# Side-chain changes in a nanobody against a Nocardia DUF397 domain-containing protein

The target was a DUF397 domain-containing protein from Nocardia: MATTARRQGPDSGWFTSSFSNNGNQCVEVRITDEQVYVRDSKFQATPETPHPTIAVPTTLWTTFLHCLLLGSPHPTVSAHVTPDGSATLRHAGTTLEFTAEEWTAFVAGVRENEFAVVG

The starting nanobody, numbered sequentially rather than by an antibody scheme, was: EVQLLESGGGEVQPGGSLRLSCAASGFTFRTLSESWYRQAPGKQREWVSVISLSGSTKYAESVKGRFTISRDNAKNTLYLQMSSLRAEDTAVYYCAKLVYRRRGGRRRNERYWGQGTLVTVKP

The two are predicted to dock like this:
């Protein structure tokens, strides 16, 4: 009784942590050779208000993830985490705000190397 | 081609137990995690549990303490042991596999889904 597994949706390259709920409240990440892009899945983009997106060079992303796991600030990619676990992520003039649930799931994925630039 | 086959669903009385299985085949991509989701009538699909490549697990608050996710790598099979079942656990349960692949120099994480298995907890 084998069934063919189905890939979810169009192949956009955006993905979320394995620890996120399958909803519209996630840290979304897209990884390319030169840049890592981050956006907030709960944002409602329109033609007048495009989806705010943080773009981070892959080398900075790698060091940012290391700093995040150590609990140390990164010199150019700012993640301010409040006591309740929510976070503000900022780079190059773009700011994204994430709830505690979203950020906690993202960090859990970071610990599992789900967002690492490999290769 | 890749396949995910869920089984083990059925009808059960409140307080009962079921074990769901998900047999995976045809995957040559690197696995990042395996998960269970469920969708009750009239509701959005919700995450239930995940087991990562390293074996770390996490559970939705609504099932914590009652459900246990596990896998058997030799059989390529993911399990969900459900106990203390309640009427609100009635849903179609789906397994999902998150895989990593590299296409043209770009990393792509892709989630694949099975067809689902129905769990009905009688009122």
């Amino acid at each position: 009784m084998a069934t063919t597994a189905r890939r979810q949706g169009p192949d956009s390259g955006w993905f979320t942590s394995s620890f996120s709920n399958n909803g519209n409240q996630c840290v979304e990440v897209r990884i390319t050779d030169e840049q890592v892009y981050v956006r907030d899945s709960k944002f409602q983009a329109t033609p007048e208000t495009p989806h705010p997106t943080i773009a981070v060079p892959t080398t900075l992303w790698t060091t940012f993830l290391h700093c995040l796991l150590l609990g140390s600030p990164h010199p150019t990619v700012s993640a301010h985490v409040t006591p309740d676990g929510s976070a503000t992520l900022r780079h190059a003039g773009t700011t994204l705000e994430f709830t505690a649930e979203e950020w906690t799931a993202f960090v859990a994925g970071v610990r599992e190397n789900e967002f690492a630039v490999v290769g | 081609e890749v396949q995910l086959l869920e089984s083990g669903g059925g009808e059960v009385q409140p307080g009962g137990s079921l074990r769901l299985s998900c047999a995976a085949s045809g995957f040559t991509f690197r696995t990042l995690s395996e998960s269970w989701y469920r969708q009750a009538p009239g509701k959005q699909r919700e995450w239930v549990s995940v087991i990562s490549l390293s074996g770390s697990t996490k559970y939705a608050e609504s099932v914590k303490g009652r459900f246990t996710i596990s896998r058997d790598n030799a059989k390529n099979t993911l399990y969900l042991q459900m106990s203390s079942l309640r009427a609100e656990d009635t849903a179609v349960y789906y397994c999902a596999k998150l895989v990593y692949r590299r296409r043209g120099g770009r990393r792509r994480n892709e989630r694949y889904w099975g067809q689902g298995t129905l769990v009905t907890v009688k009122p």

Structures and outcomes alike were computed, so each verdict reflects a prediction and not an experiment.

## F27→Y/V50→N/R111→T

The first variant combined F27→Y in CDR1, V50→N in CDR2 and R111→T in CDR3, and it ranked far below the starting design. Binder V50 had rested against target S18 and F19, while the other two residues only grazed the target. A polar amide may have suited the F19 ring poorly, but the variant could not be placed reliably, and no single change could be blamed.

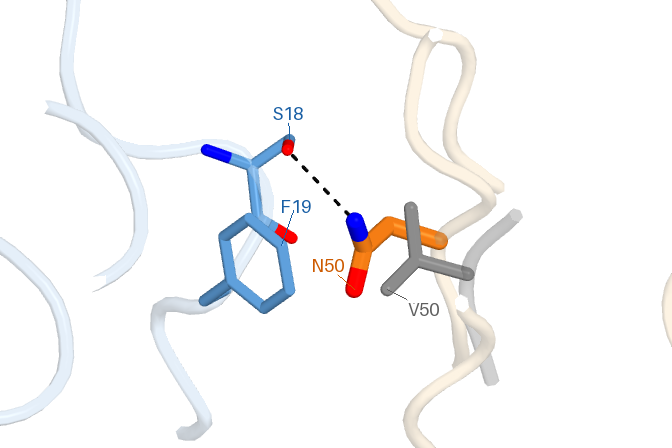
V50→N beside target S18 and F19, with the old side chain in gray, the new one in orange and target residues in blue. Throughout, dashed lines are the polar contacts of just the one model drawn; a bond that most other predictions lack is treated as absent in the text.

## R106→S

R106→S in CDR3 left the ranking essentially unchanged, and the starting design was retained. The arginine had sat near the similarly charged target R30, whereas serine just brushed target I31 and T32. Removing an apparent repulsion thus brought no predicted benefit.

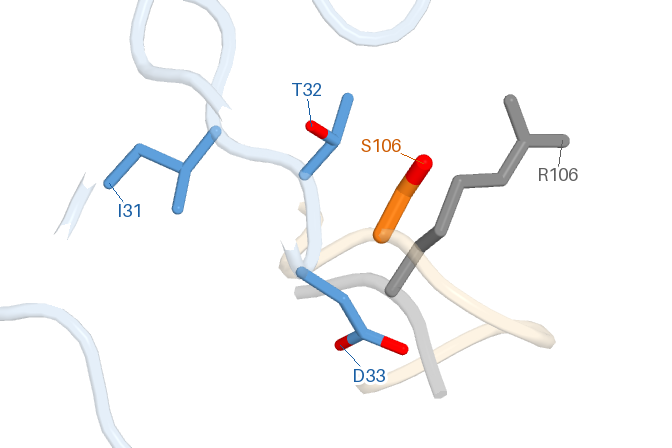
R106→S with target I31, T32 and D33.

## G105→N

The neighboring change, G105→N, also scored level with the starting design and was not kept. Glycine and asparagine both made only marginal contact with target D33, so the added amide seemed to find no useful partner.

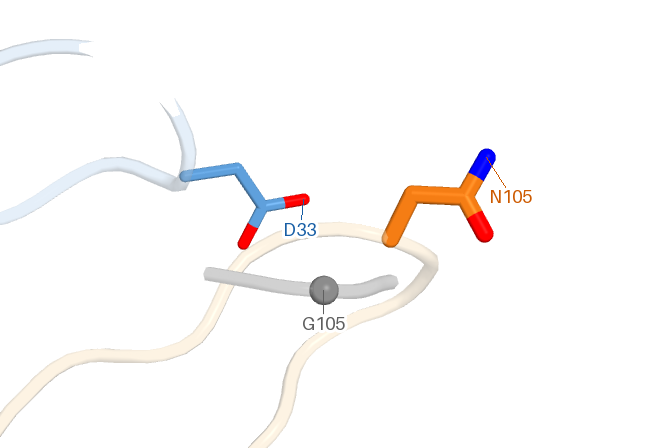
G105→N next to target D33.

## L98→F

L98→F in CDR3 produced a predicted gain and gave a new best design so far. Leucine had scarcely reached target S18, but phenylalanine settled against target F15. The meeting of two aromatic rings plausibly supplied the advantage, which came even though binder Y37 lost its contact with target N22.

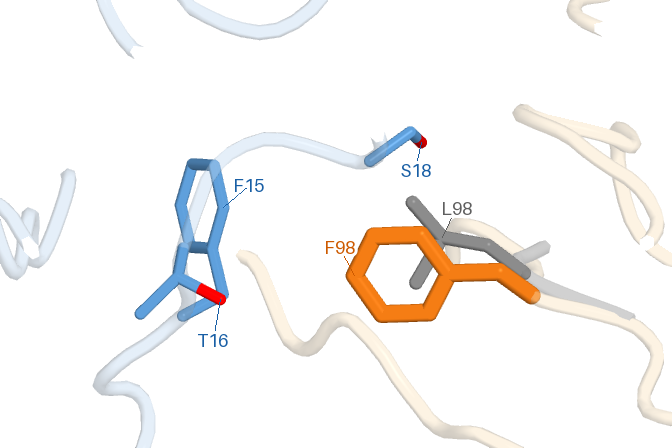
L98→F among target F15, T16 and S18.

## F98→I

With F98→I, the modelled interaction became much weaker, so phenylalanine stayed. The packing against target F15 gave way to a complex with no dependable arrangement. Since leucine had been workable here, losing the ring seemed an incomplete explanation. Isoleucine branches next to the backbone, and that shape may have fitted badly.

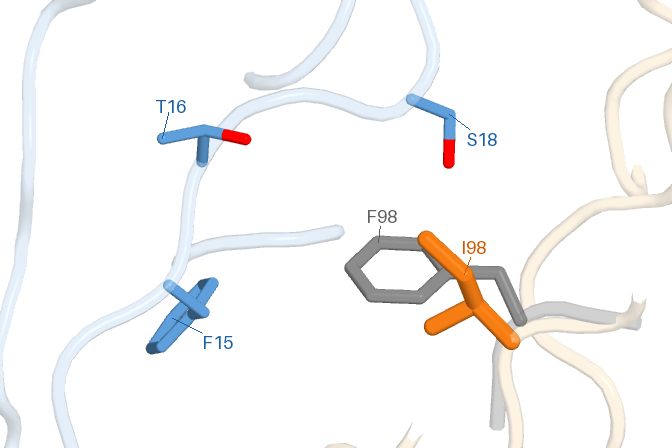
F98→I with target F15, T16 and S18, the variant overlaid on the earlier design's pose.

## S56→R/Y100→L/N109→R

The calculation favored S56→R in CDR2 together with Y100→L and N109→R in CDR3, and all three were carried forward. Binder R109 kept the asparagine's packing against target F15 and formed hydrogen bonds to the backbone of target E114 and A116. Arginine's long reach and multiple donors suit the exposed carbonyls of a loop.

Binder L100 made a hydrophobic contact with target V118, where tyrosine had lain against G119. Binder R56 stayed against target F19 but gave up serine's hydrogen bond to target E112 and approached the positive target R111. The CDR3 contacts may have outweighed that cost, although the contributions were not separated.

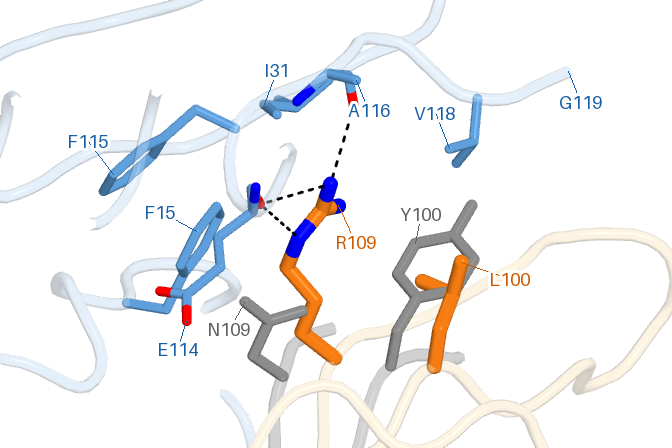
N109→R and Y100→L with target residues including F15, E114, A116, V118 and G119.

## R108→L

R108→L in CDR3 made no appreciable difference to the ranking and was set aside. Neither side chain did more than skim target D11, which suggested that this position contributed little. A salt bridge appeared between binder E110 and target R7, without any net benefit.

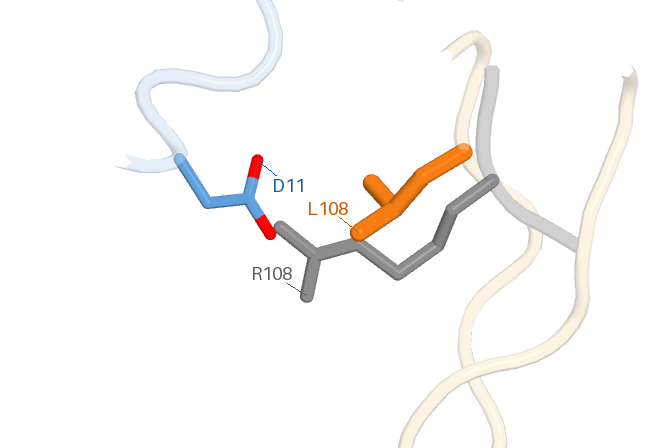
R108→L near target D11.

## S33→T/R109→N

Pairing S33→T in CDR1 with the reversion R109→N caused a large predicted loss. Binder N109 still lay against target F15 and bonded to the E114 backbone, but no longer to A116. Binder T33 preserved the hydrogen bond to target S18 and added packing there, while binder S52 and R56 lost contact with target F19. Either the missing backbone bond or crowding by threonine's extra methyl group could have been responsible.

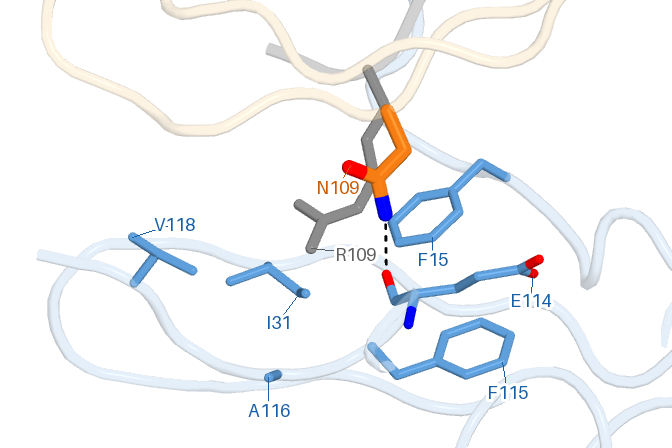
R109→N with target residues including F15, E114 and A116.

## S54→A/R109→G

The variant carrying S54→A in CDR2 and R109→G scored far below the best design so far. Binder S54 had hydrogen-bonded to target E112, and R109 had linked target F15 with the backbone of E114 and A116. Alanine lacks the hydroxyl and glycine has no side chain, so two polar anchors may have gone at once. The predicted complex was too uncertain to show which mattered more.

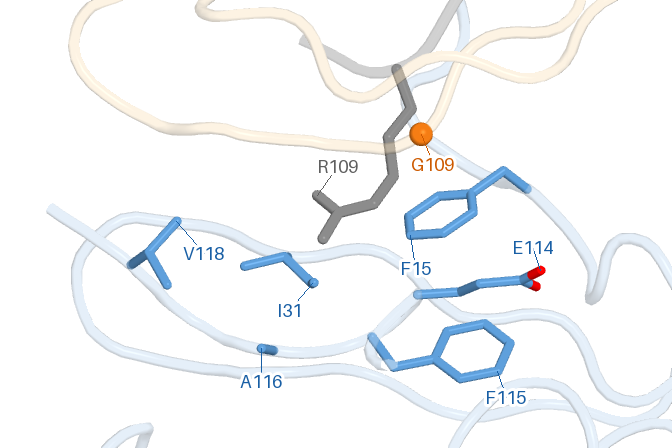
R109→G amid target F15, I31, E114, F115, A116 and V118.

## S33→Y

S33→Y ranked lower, and serine was retained. Tyrosine replaced the hydrogen bond to target S18 with packing against S18 and E114, while binder V50 came away from target F19. The site appeared to prefer a small hydrogen-bonding group to a bulky ring that could disturb its neighbors.

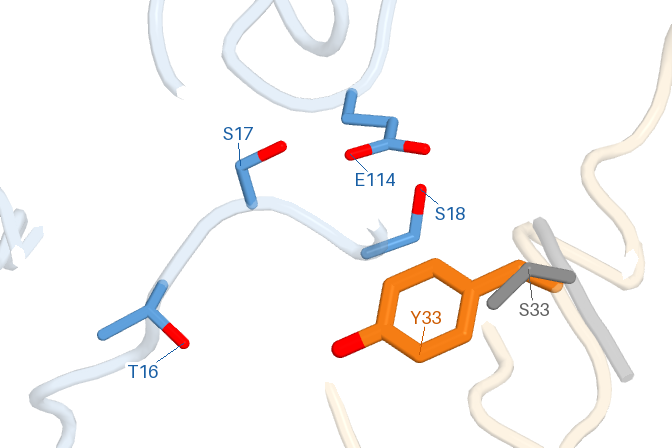
S33→Y alongside target T16, S17, S18 and E114.

## S54→E/R107→K/R108→N

The modelled interaction weakened with S54→E/R107→K/R108→N. Binder E54 lost serine's hydrogen bonds to E112, in a target helix, and put a second negative charge beside it. In CDR3, K107 lay against target V118 as arginine had, and N108 remained at the fringe of target D11. Repulsion at position 54 was therefore the likeliest cause, though that change was not tested alone.

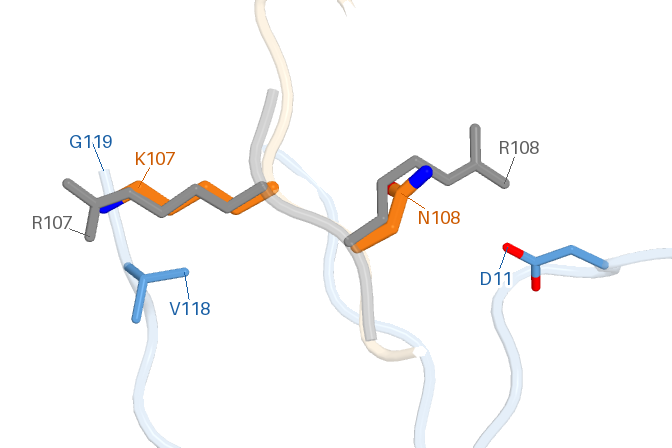
R107→K and R108→N with target D11, V118 and G119.

## R109→V

On its own, R109→V was strongly disfavored by the calculation. Valine maintained contact with target F15, but its side chain could not donate hydrogen bonds to the backbone of target E114 and A116. Binder R107 took over those partners without rescuing the design, and binder L100 lost target V118. Hydrophobic packing alone seemed insufficient at position 109.

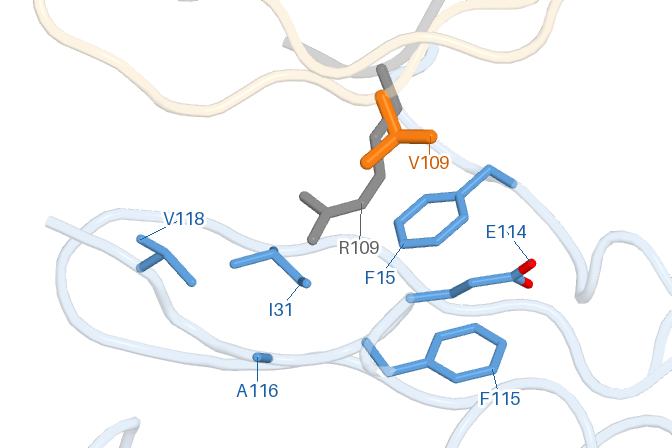
R109→V with target residues including F15, E114, A116 and V118.

## K58→F/R107→Y

K58→F in CDR2 and R107→Y in CDR3 together ranked higher, and both joined the best design so far. Binder F58 gave up lysine's hydrogen bond to the backbone of target F19, but packed against both F19 and E112. Binder Y107 kept the contact with target V118.

The framework contacts also shifted: binder Y37 bonded to the backbone of target S18, and binder R45 and E46 met target N22 and N21, respectively. Aromatic rings may have suited the nonpolar F19 and V118 better than flexible, charged side chains, but neither change could be credited individually.

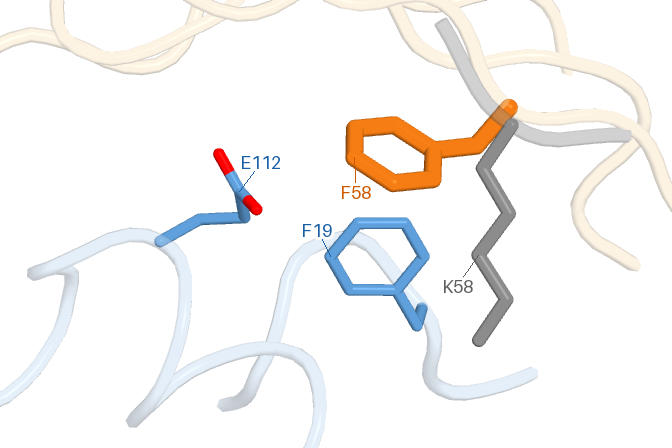
K58→F with target F19 and E112, the old binder superimposed on the new pose.

## S52→A/F98→L/R106→S

Neither a predicted gain nor a loss followed from S52→A/F98→L/R106→S, which was not adopted. In CDR2, A52 packed against target E112, which serine had only grazed. Binder L98 held on to target E114 but lost F15, and position 106 stayed in slight contact with target D33. Either the ring at 98 mattered less in this background, or the other changes offset its removal.

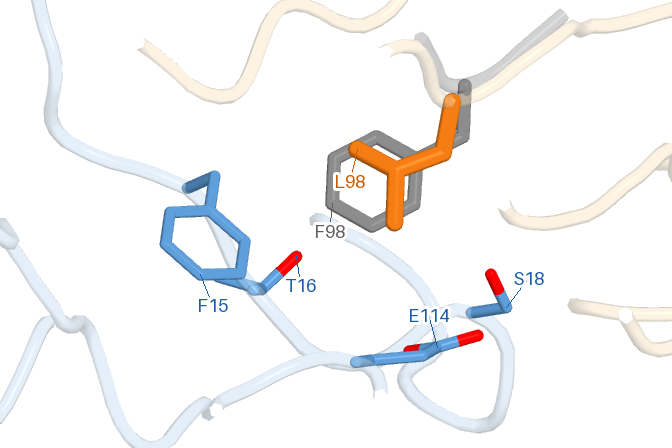
F98→L with target F15, T16, S18 and E114.

## L53→S

L53→S in CDR2 strengthened the modelled interaction and was carried forward. Leucine had made no consistent contact, and serine came only to the edge of target E112, so direct contacts did not explain the gain. Neighboring binder S52 now packed against E112, hinting that the smaller residue let the loop settle differently.

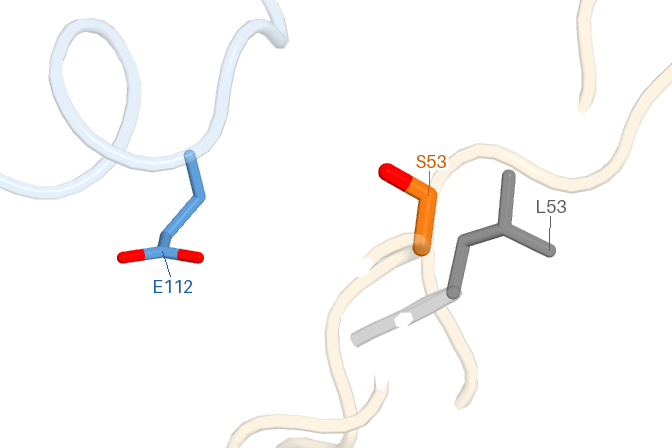
L53→S near target E112.

## R109→V in the updated background

Applied to the updated design, R109→V scored far below it. Arginine had still been contacting target F15 and the backbone of E114 and A116, whereas the valine variant yielded no trustworthy pose. This agreed with the earlier inference that a short, nonpolar side chain could not serve here.

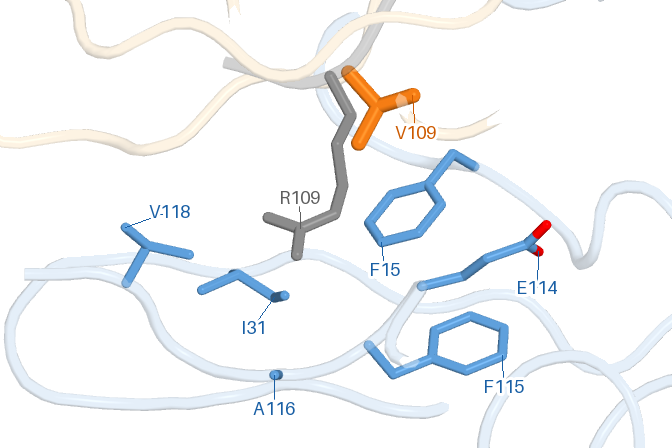
R109→V in the vicinity of target F15, E114, F115 and A116.

## R109→N

R109→N alone ranked about level with the best design so far, which kept its arginine. Asparagine preserved the packing against target F15 and the bond to the E114 backbone, lacking only that to A116, while binder S33 gained a hydrogen bond to target E114. A shorter donor therefore appeared adequate. This shifted suspicion for the S33→T/R109→N loss toward threonine, although the background had since changed.

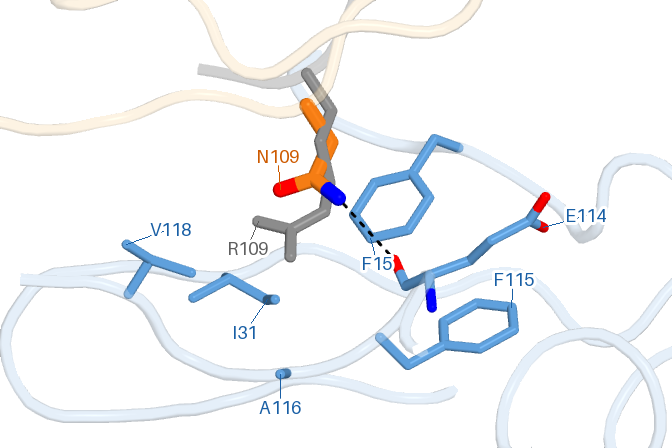
R109→N shown with target F15, E114, A116 and surrounding residues.

## S33→T/R111→K

A large predicted loss came from S33→T/R111→K. Binder R111 in CDR3 had hydrogen-bonded to target S18 and the backbone of T16. Lysine, which lacks arginine's broad array of donors, made only a backbone-to-backbone bond with target Q8. Binder T33 kept its bond to target S18 and added contacts with E114. The lost arginine bonds offered one explanation, but both variants containing T33 had fared badly, so the cause remained unresolved.

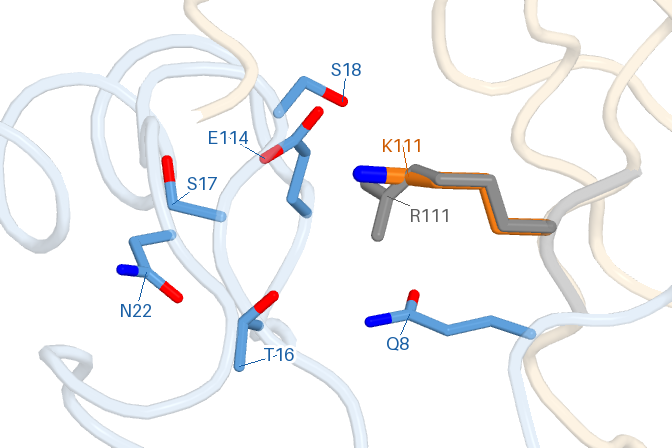
R111→K with target residues including Q8, T16 and S18.

## The resulting design and what the target favors

The best design overall carried L53→S/S56→R/K58→F/L98→F/Y100→L/R107→Y/N109→R: EVQLLESGGGEVQPGGSLRLSCAASGFTFRTLSESWYRQAPGKQREWVSVISSSGRTFYAESVKGRFTISRDNAKNTLYLQMSSLRAEDTAVYYCAKFVLRRRGGRYRRERYWGQGTLVTVKP

It ranked far above the starting nanobody, and its interface was predicted with confidence. In this complex, binder R56 formed a salt bridge with target E112, as did binder R108 with target D11.

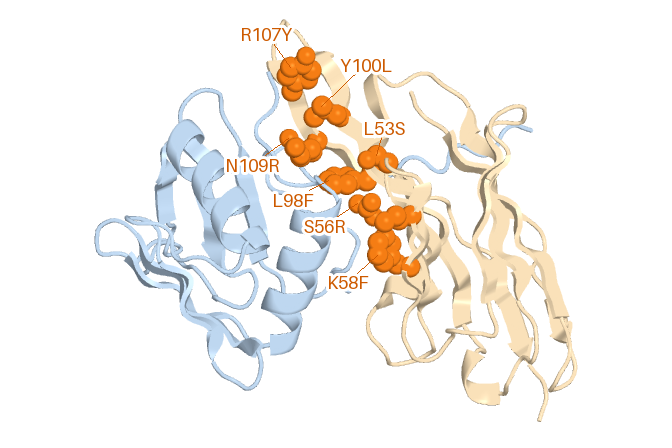
The whole final complex, with the target in pale blue, the binder in pale orange and side chains that differ from the start as orange spheres.

The predictions favored a binder that engaged two stretches of the target together, F15 to F19 and E112 to V118. Binder position 109 joined them and called for a side chain able both to pack against F15 and to donate a hydrogen bond to the E114 backbone, as arginine and asparagine did. Phenylalanine at binder 98 also reached F15, though leucine was tolerated. Target S18 was held by a small serine at binder 33 and an arginine at binder 111.

Nonpolar side chains covered the target's hydrophobic residues, with binder V50 and F58 against F19, and binder L100 and Y107 against V118, although the evidence for each came from combined changes. Around target E112, the favored design had small residues at binder 52 to 54 and a positive charge at 56. Binder positions 105, 106 and 108 were indifferent to the single changes tried.

The calculation most clearly disfavored isoleucine at binder 98, valine at 109 and tyrosine at 33. With less certainty, because they came with other changes, it also argued against threonine at 33, asparagine at 50, an acid at 54, glycine at 109 and replacing the binder's R111.